# A minibinder against a Thermoplasmata PUA domain-containing protein

A lone cysteine lay on a strand of our target, a PUA domain-containing protein from Thermoplasmata, with an arginine and a phenylalanine next along the chain. The site around it also took in a lysine-rich turn and a helix bearing tryptophan and tyrosine.

The target: MFKKLKEDDLICRFVIDGNDNKIGESIALDGDILIVKSKNKFLGIPLKHVEDVGKALKVKGLINYDKAEEMGKEWYRRNGGLQVGDSG

The starting binder, 93 residues long: MSIKEKIKKLLAIKEKVHLVGVLEDGKIRIMSPVDLEKSDKSILFSATVEKGEIKLKEAQIEEKISEKELEEFKKIFLEEVEEIVEEFKKAKQ

Modelled complex:
Amino acid sequence: MFKKLKEDDLICRFVIDGNDNKIGESIALDGDILIVKSKNKFLGIPLKHVEDVGKALKVKGLINYDKAEEMGKEWYRRNGGLQVGDSG
Amino acid sequence: MSIKEKIKKLLAIKEKVHLVGVLEDGKIRIMSPVDLEKSDKSILFSATVEKGEIKLKEAQIEEKISEKELEEFKKIFLEEVEEIVEEFKKAKQ
């Protein structure tokens, strides 16, 4: 049975690394980037590296935490400090 | 700005808004995902609002919560999300 990953299946899930260590919990999807809450940070992880192993979402391969944190900060900047001009 | 007002503003800008319900001091609180930056609380629910429709999902949970309590929290969470959506629709005209 083939199942395509949908946003509803990807949010509020435990996220683990290749050694089954918990990274955090998924909290949003930004395009093809999964946003993971890890303690006091947000990490951005490309979906192409993510596999649903049933009990969790597993990140395949080595995680570049500097880049993941950079993408998480960019997502936070776009969404956390939203200032909306009502003139448009 | 209150969380409710922030959520209504998000509904005005985005076609799809994602909300989370966190357990805090025995009560359910609605937050947007970005508000989780400062939270260490357990996420119990997710809601997606798209075109006025609400899709609810239970989160993966580490907490020891009875099924009865979880159902009560789910009811409260959904009712609060519905209230925000209805207030947004009324303000939209």

Every verdict on binding came from a prediction of the interface, so structures and outcomes alike were computed, not measured. Each variant was made from, and compared with, the best design so far, which I'll call the baseline.

## The strands around the target's Cys12

We began with aspartate in place of the binder's Gln60, and the predicted effect was positive. In this loop, glutamine had hydrogen-bonded to target Arg13. Aspartate made that a salt bridge, keeping the bonds to the backbone of target Cys12 and Phe14 while losing one to the Lys55 backbone. The charge pairing probably outweighed the loss, and this became the baseline.

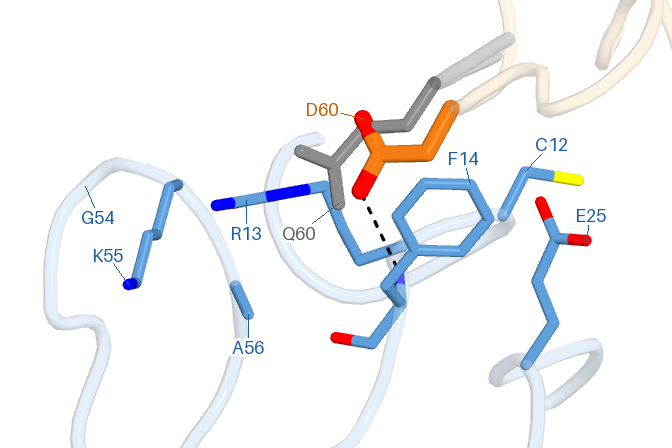
Aspartate in place of Gln60, with the old side chain gray, the new one orange, and target residues including Cys12, Arg13 and Phe14 blue. Only one of the repeated predictions is pictured each time, with dashes for its possible hydrogen bonds; only those that persist from model to model count as bonds in the text.

Methionine in place of Ile43 had a negative predicted effect and was set aside. The loop isoleucine had only grazed target Cys12, Glu25 and Ile27, whereas methionine rested against them. However, binder Lys57 came close to target Arg13, and repulsion between them may have offset the added packing.

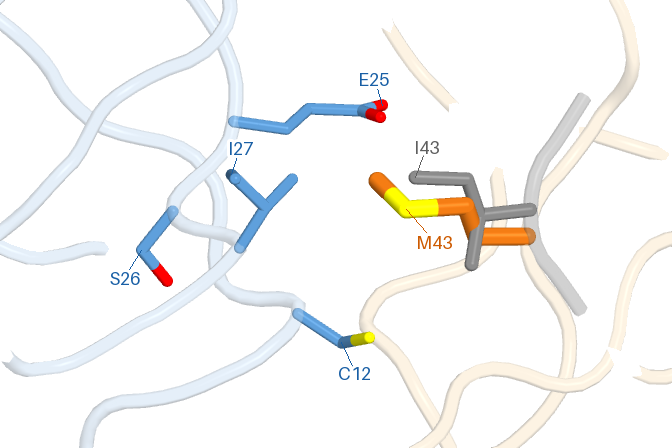
Methionine in place of Ile43, beside target Cys12, Glu25 and Ile27.

Next came isoleucine in place of Val34, methionine in place of Ile43 and phenylalanine in place of Ala59. The predicted effect was positive, and all three loop changes were kept. The binder shifted, with Ile34 leaving target Trp75 and reaching Gly81 and Leu82. Where alanine had met only target Cys12, Phe59 also covered Glu25 and Ile27, and Met43 settled against target Glu25, Ile27 and Lys37. A broader nonpolar cover over these strands plausibly helped, though no single change could be credited.

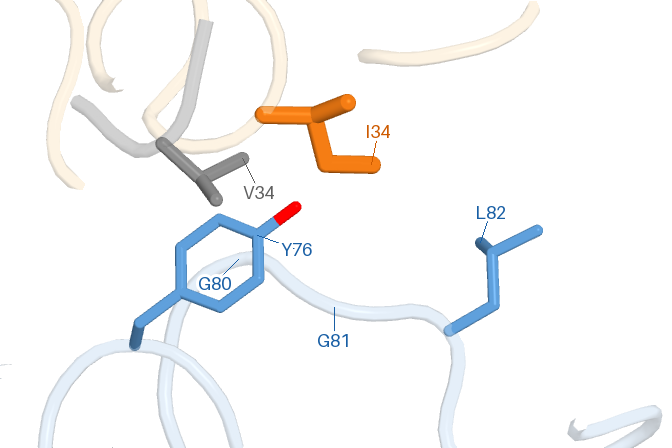
Isoleucine in place of Val34, near target Tyr76, Gly81 and Leu82, with the old binder overlaid on the new pose.

## The loop facing the target's Lys37 and Phe42

With tyrosine in place of the binder's Glu37, the predicted effect was strongly negative. Glutamate had lain against target Phe42 and Tyr76, its backbone bonded to target Lys37. Tyrosine merely brushed that lysine, and binder Leu36 lost target Phe42 too. In this setting, the ring seemed to unseat the loop.

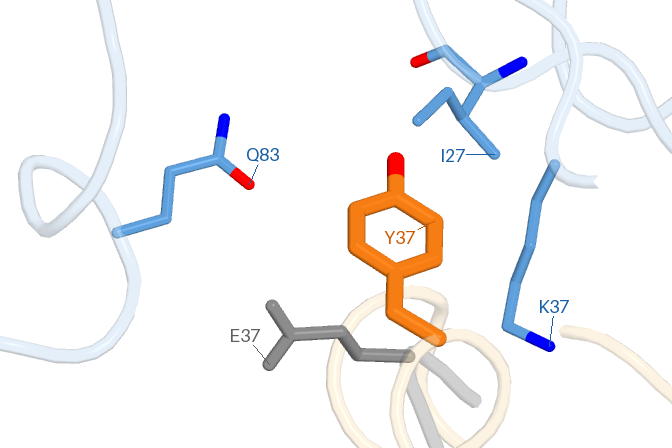
Tyrosine in place of Glu37, near target Ile27, Lys37 and Gln83, with the old binder overlaid on the new pose.

Isoleucine in place of Pro33, tyrosine in place of Ile34 and phenylalanine in place of Leu36 together had a strongly negative predicted effect. The original residues had spanned the target from Trp75 and Tyr76 to Lys37 and Phe42. The variant could not be placed reliably, so crowding by the larger side chains was only a guess.

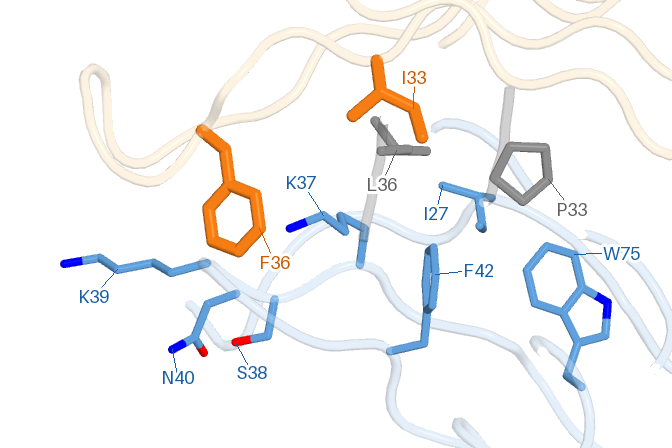
Isoleucine in place of Pro33 and phenylalanine in place of Leu36, overlaid on the earlier pose near target Lys37, Phe42 and Trp75.

Another variant put aspartate in place of Leu10, valine in place of Ile34 and phenylalanine in place of Leu36. Its predicted effect was also strongly negative. The binder sat differently: its helix residue 10 lost a faint contact, Val34 only skimmed target Leu82 and Gln83, and Phe36 met target Glu25 and Ile27 instead of Phe42.

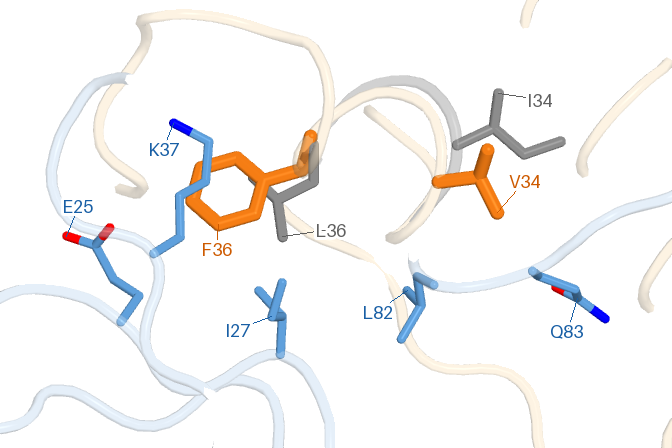
Phenylalanine in place of Leu36 and valine in place of Ile34, near target Ile27, Lys37 and Leu82, with the old binder overlaid on the new pose.

For valine in place of Leu36 alone, the predicted effect was negative. Both side chains touched target Lys37 and Phe42, so the contacts did not explain the difference.

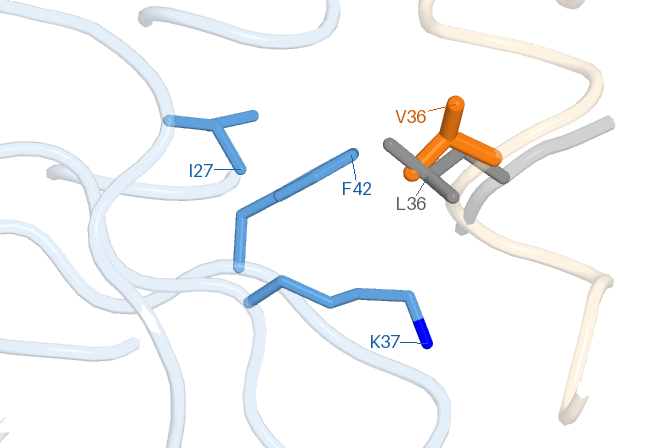
Valine in place of Leu36, beside target Ile27, Lys37 and Phe42.

Then came arginine in place of Lys16, aspartate in place of Leu36 and glycine in place of Asp60, with a strongly negative predicted effect. No dependable binding arrangement emerged. The changes altered the salt-bridge partner of target Glu7, put a charge where leucine had met target Phe42, and removed the acid facing target Arg13. Any of these could have contributed.

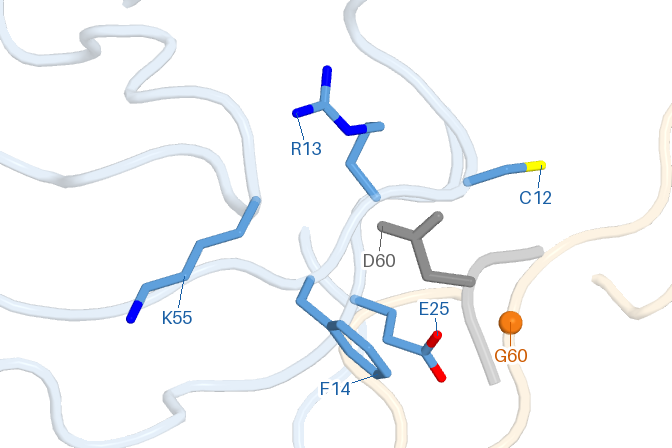
Glycine in place of Asp60, overlaid on the earlier pose near target Cys12, Arg13 and Phe14.

Tyrosine in place of Glu37, glutamate in place of Asp40 and lysine in place of Glu58 had a positive predicted effect and became the baseline. This time Tyr37 kept the backbone bond to target Lys37 and lay against Lys41, Phe42 and Tyr76, although binder Ile34 lost that last contact. The longer Glu40 reached target Lys39, where aspartate had held no steady contact, while position 58 still only grazed target Cys12. Since tyrosine alone had fared badly, one or both companions probably helped accommodate it.

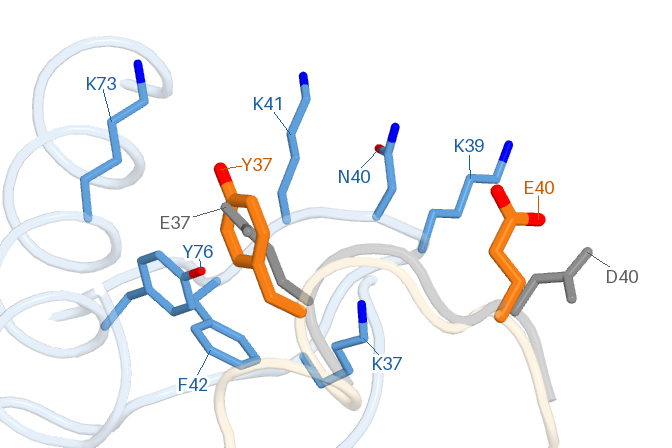
Tyrosine in place of Glu37 and glutamate in place of Asp40, near target Lys39, Lys41, Phe42 and Tyr76.

On this baseline, valine in place of Leu36 gave a negative predicted effect. Valine preserved the backbone bond to target Lys37 and the contact with Phe42, but binder Glu40 let go of target Lys39, which may have been the cost.

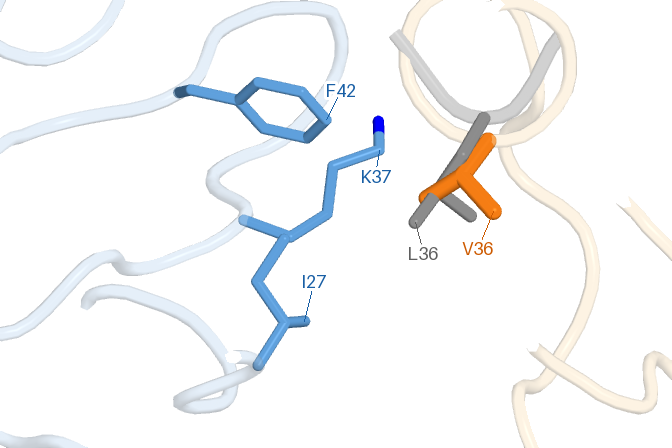
Valine in place of Leu36, with target Ile27, Lys37 and Phe42.

When valine in place of Leu36 was joined by valine in place of Leu56 and aspartate in place of Glu62, the predicted effect was strongly negative. Strand position 56 had no lasting target contact either way, and Asp62 retained target Phe14 and the salt bridge to Lys22. Binder residues 36 and 37, however, lost their backbone bonds to target Lys37, and Glu40 lost target Lys39, suggesting a loosened loop.

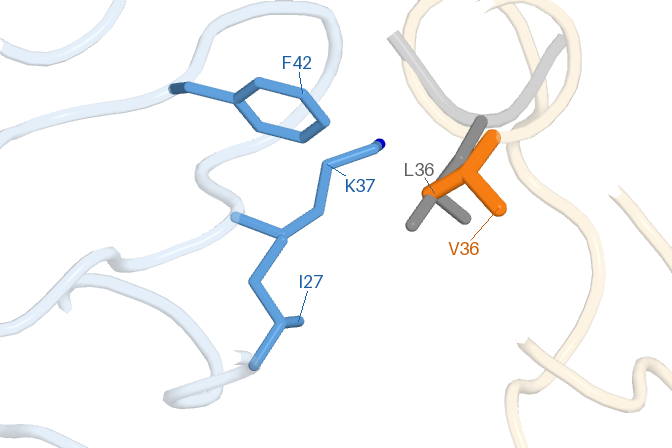
Valine in place of Leu36, near target Ile27, Lys37 and Phe42.

Phenylalanine in place of Leu36, asparagine in place of Ser46 and proline in place of Asp60 produced a strongly negative predicted effect. Phe36 added contact with target Ile27, and Asn46, on a binder strand, bonded to that residue's backbone. But proline has neither an amide hydrogen nor a charge, and position 60 lost its hydrogen bonds to target Cys12 and Phe14 and its bridge to Arg13. Those losses likely outweighed the gains.

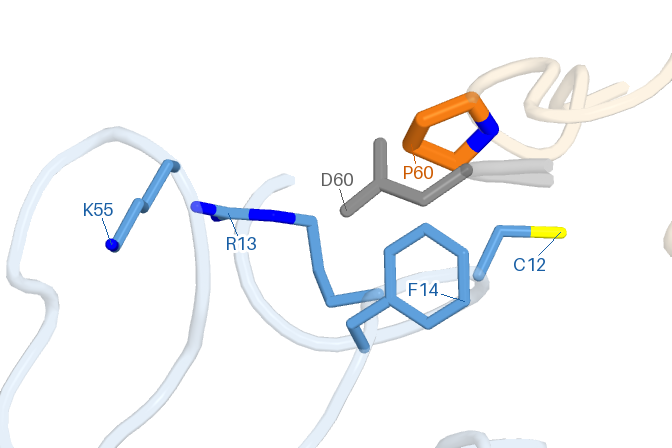
Proline in place of Asp60, beside target Cys12, Arg13 and Phe14.

With glutamate in place of Pro33 and valine in place of Leu36, the predicted effect was positive, and both were carried forward. Glu33 kept target Trp75 but left Asn79, which now hydrogen-bonded to binder Lys14. Val36 rested on target Lys37 and Phe42, and binder Ile34 regained target Tyr76. Valine alone had been unfavorable, so replacing the rigid proline apparently made the difference, perhaps by letting the loop resettle. Binder residues 36 and 37 lost their backbone bonds here too, so those bonds seemed dispensable.

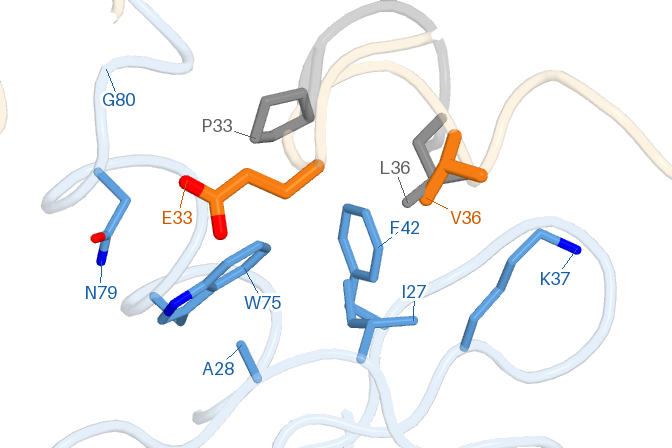
Glutamate in place of Pro33 and valine in place of Leu36, near target Lys37, Phe42, Trp75 and Asn79.

## The patch at the target's Glu25 and Ile27

Tryptophan in place of Phe59 had a strongly negative predicted effect. The larger ring kept target Cys12, Glu25 and Ile27 and added Ser26, but binder Met43 lost target Ile27, and binder Lys38 no longer lay against target Asp86. The extra bulk may have disturbed the surrounding fit.

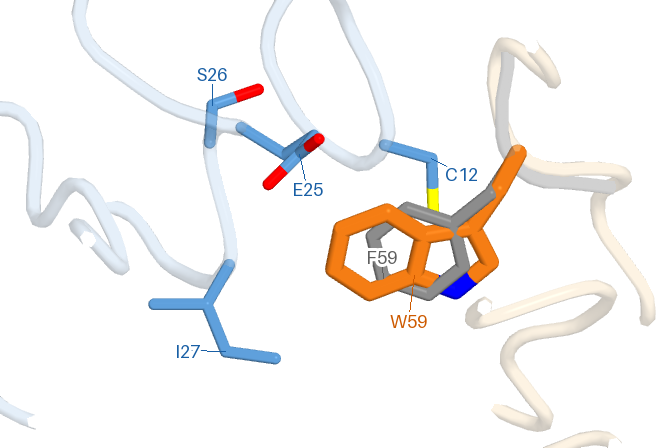
Tryptophan in place of Phe59, beside target Cys12, Glu25, Ser26 and Ile27.

For tyrosine in place of Leu10 with aspartate in place of Phe59, the predicted effect was strongly negative. Leucine had touched target Val84 and phenylalanine had covered the strand patch, but the variant had no trustworthy placement. An acid facing target Glu25 was a plausible cause, though it was never tested alone.

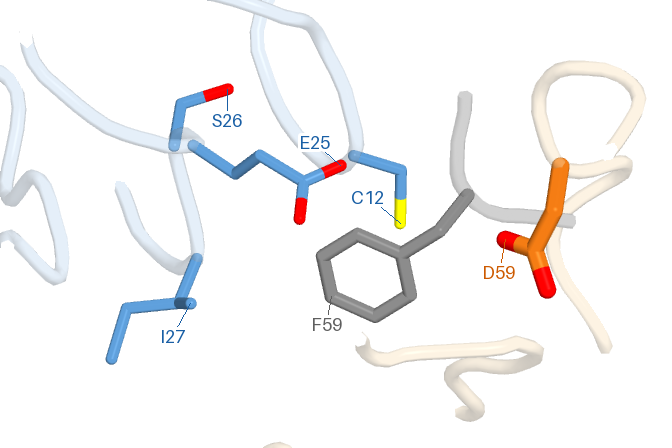
Aspartate in place of Phe59, overlaid on the earlier pose near target Cys12, Glu25 and Ile27.

## The helix beside the target's Val84

Glutamate in place of the binder's Lys9 had an essentially neutral predicted effect, and the baseline stood. Both side chains leaned on target Val84, presumably through their methylene groups, so charge seemed to matter little here.

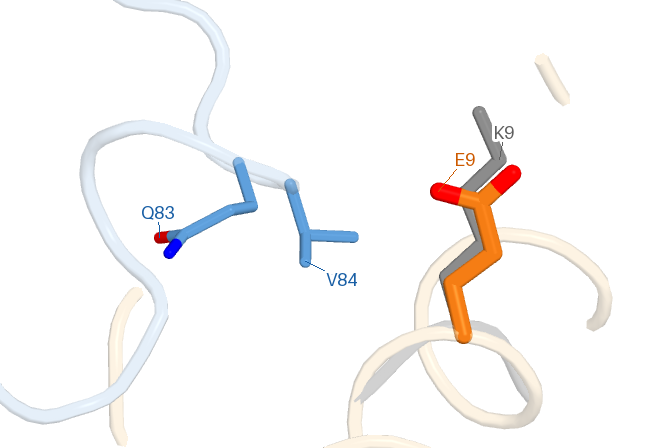
Glutamate in place of Lys9, beside target Gln83 and Val84.

## The interface as a whole

The best design carried Glu33, Ile34, Val36, Tyr37, Glu40, Met43, Lys58, Phe59 and Asp60. Its interface was confidently modelled, and its predicted binding was far better than the starting binder's.

Its sequence: MSIKEKIKKLLAIKEKVHLVGVLEDGKIRIMSEIDVYKSEKSMLFSATVEKGEIKLKKFDIEEKISEKELEEFKKIFLEEVEEIVEEFKKAKQ

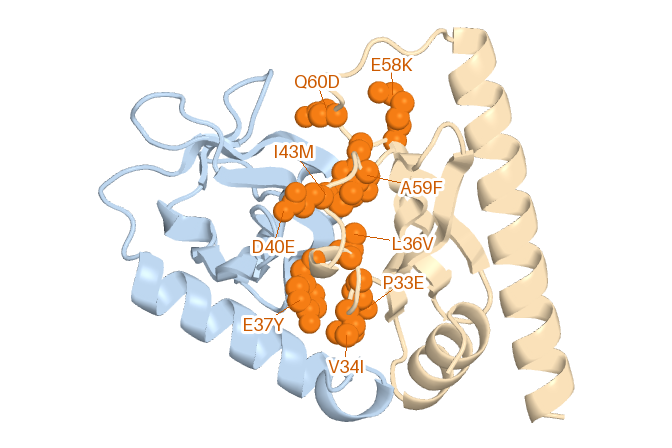
The final complex, with the target pale blue, the binder pale orange and side chains that differ from the start as orange spheres.

So what did this target want? The predictions favored a short acid at binder position 60, paired with target Arg13 and free to bond backbone to backbone with Cys12. Beside it, they favored phenylalanine at 59 together with methionine at 43, covering target Cys12, Glu25 and Ile27. Salt bridges from binder Lys16 to target Glu7, Glu62 to target Lys22, and Lys6 and Lys38 to target Asp86 completed the rim, though none was tested in isolation.

Along the binder loop, the predictions favored combinations: aliphatic residues at 34 and 36 against target Tyr76 and Phe42, with valine at 36 accompanied by Glu33, and tyrosine at 37 accompanied by Glu40 and Lys58. They disfavored that valine or tyrosine introduced alone, and tryptophan at 59. They also went against every combination containing aspartate at 59, glycine or proline at 60, or phenylalanine or aspartate at 36.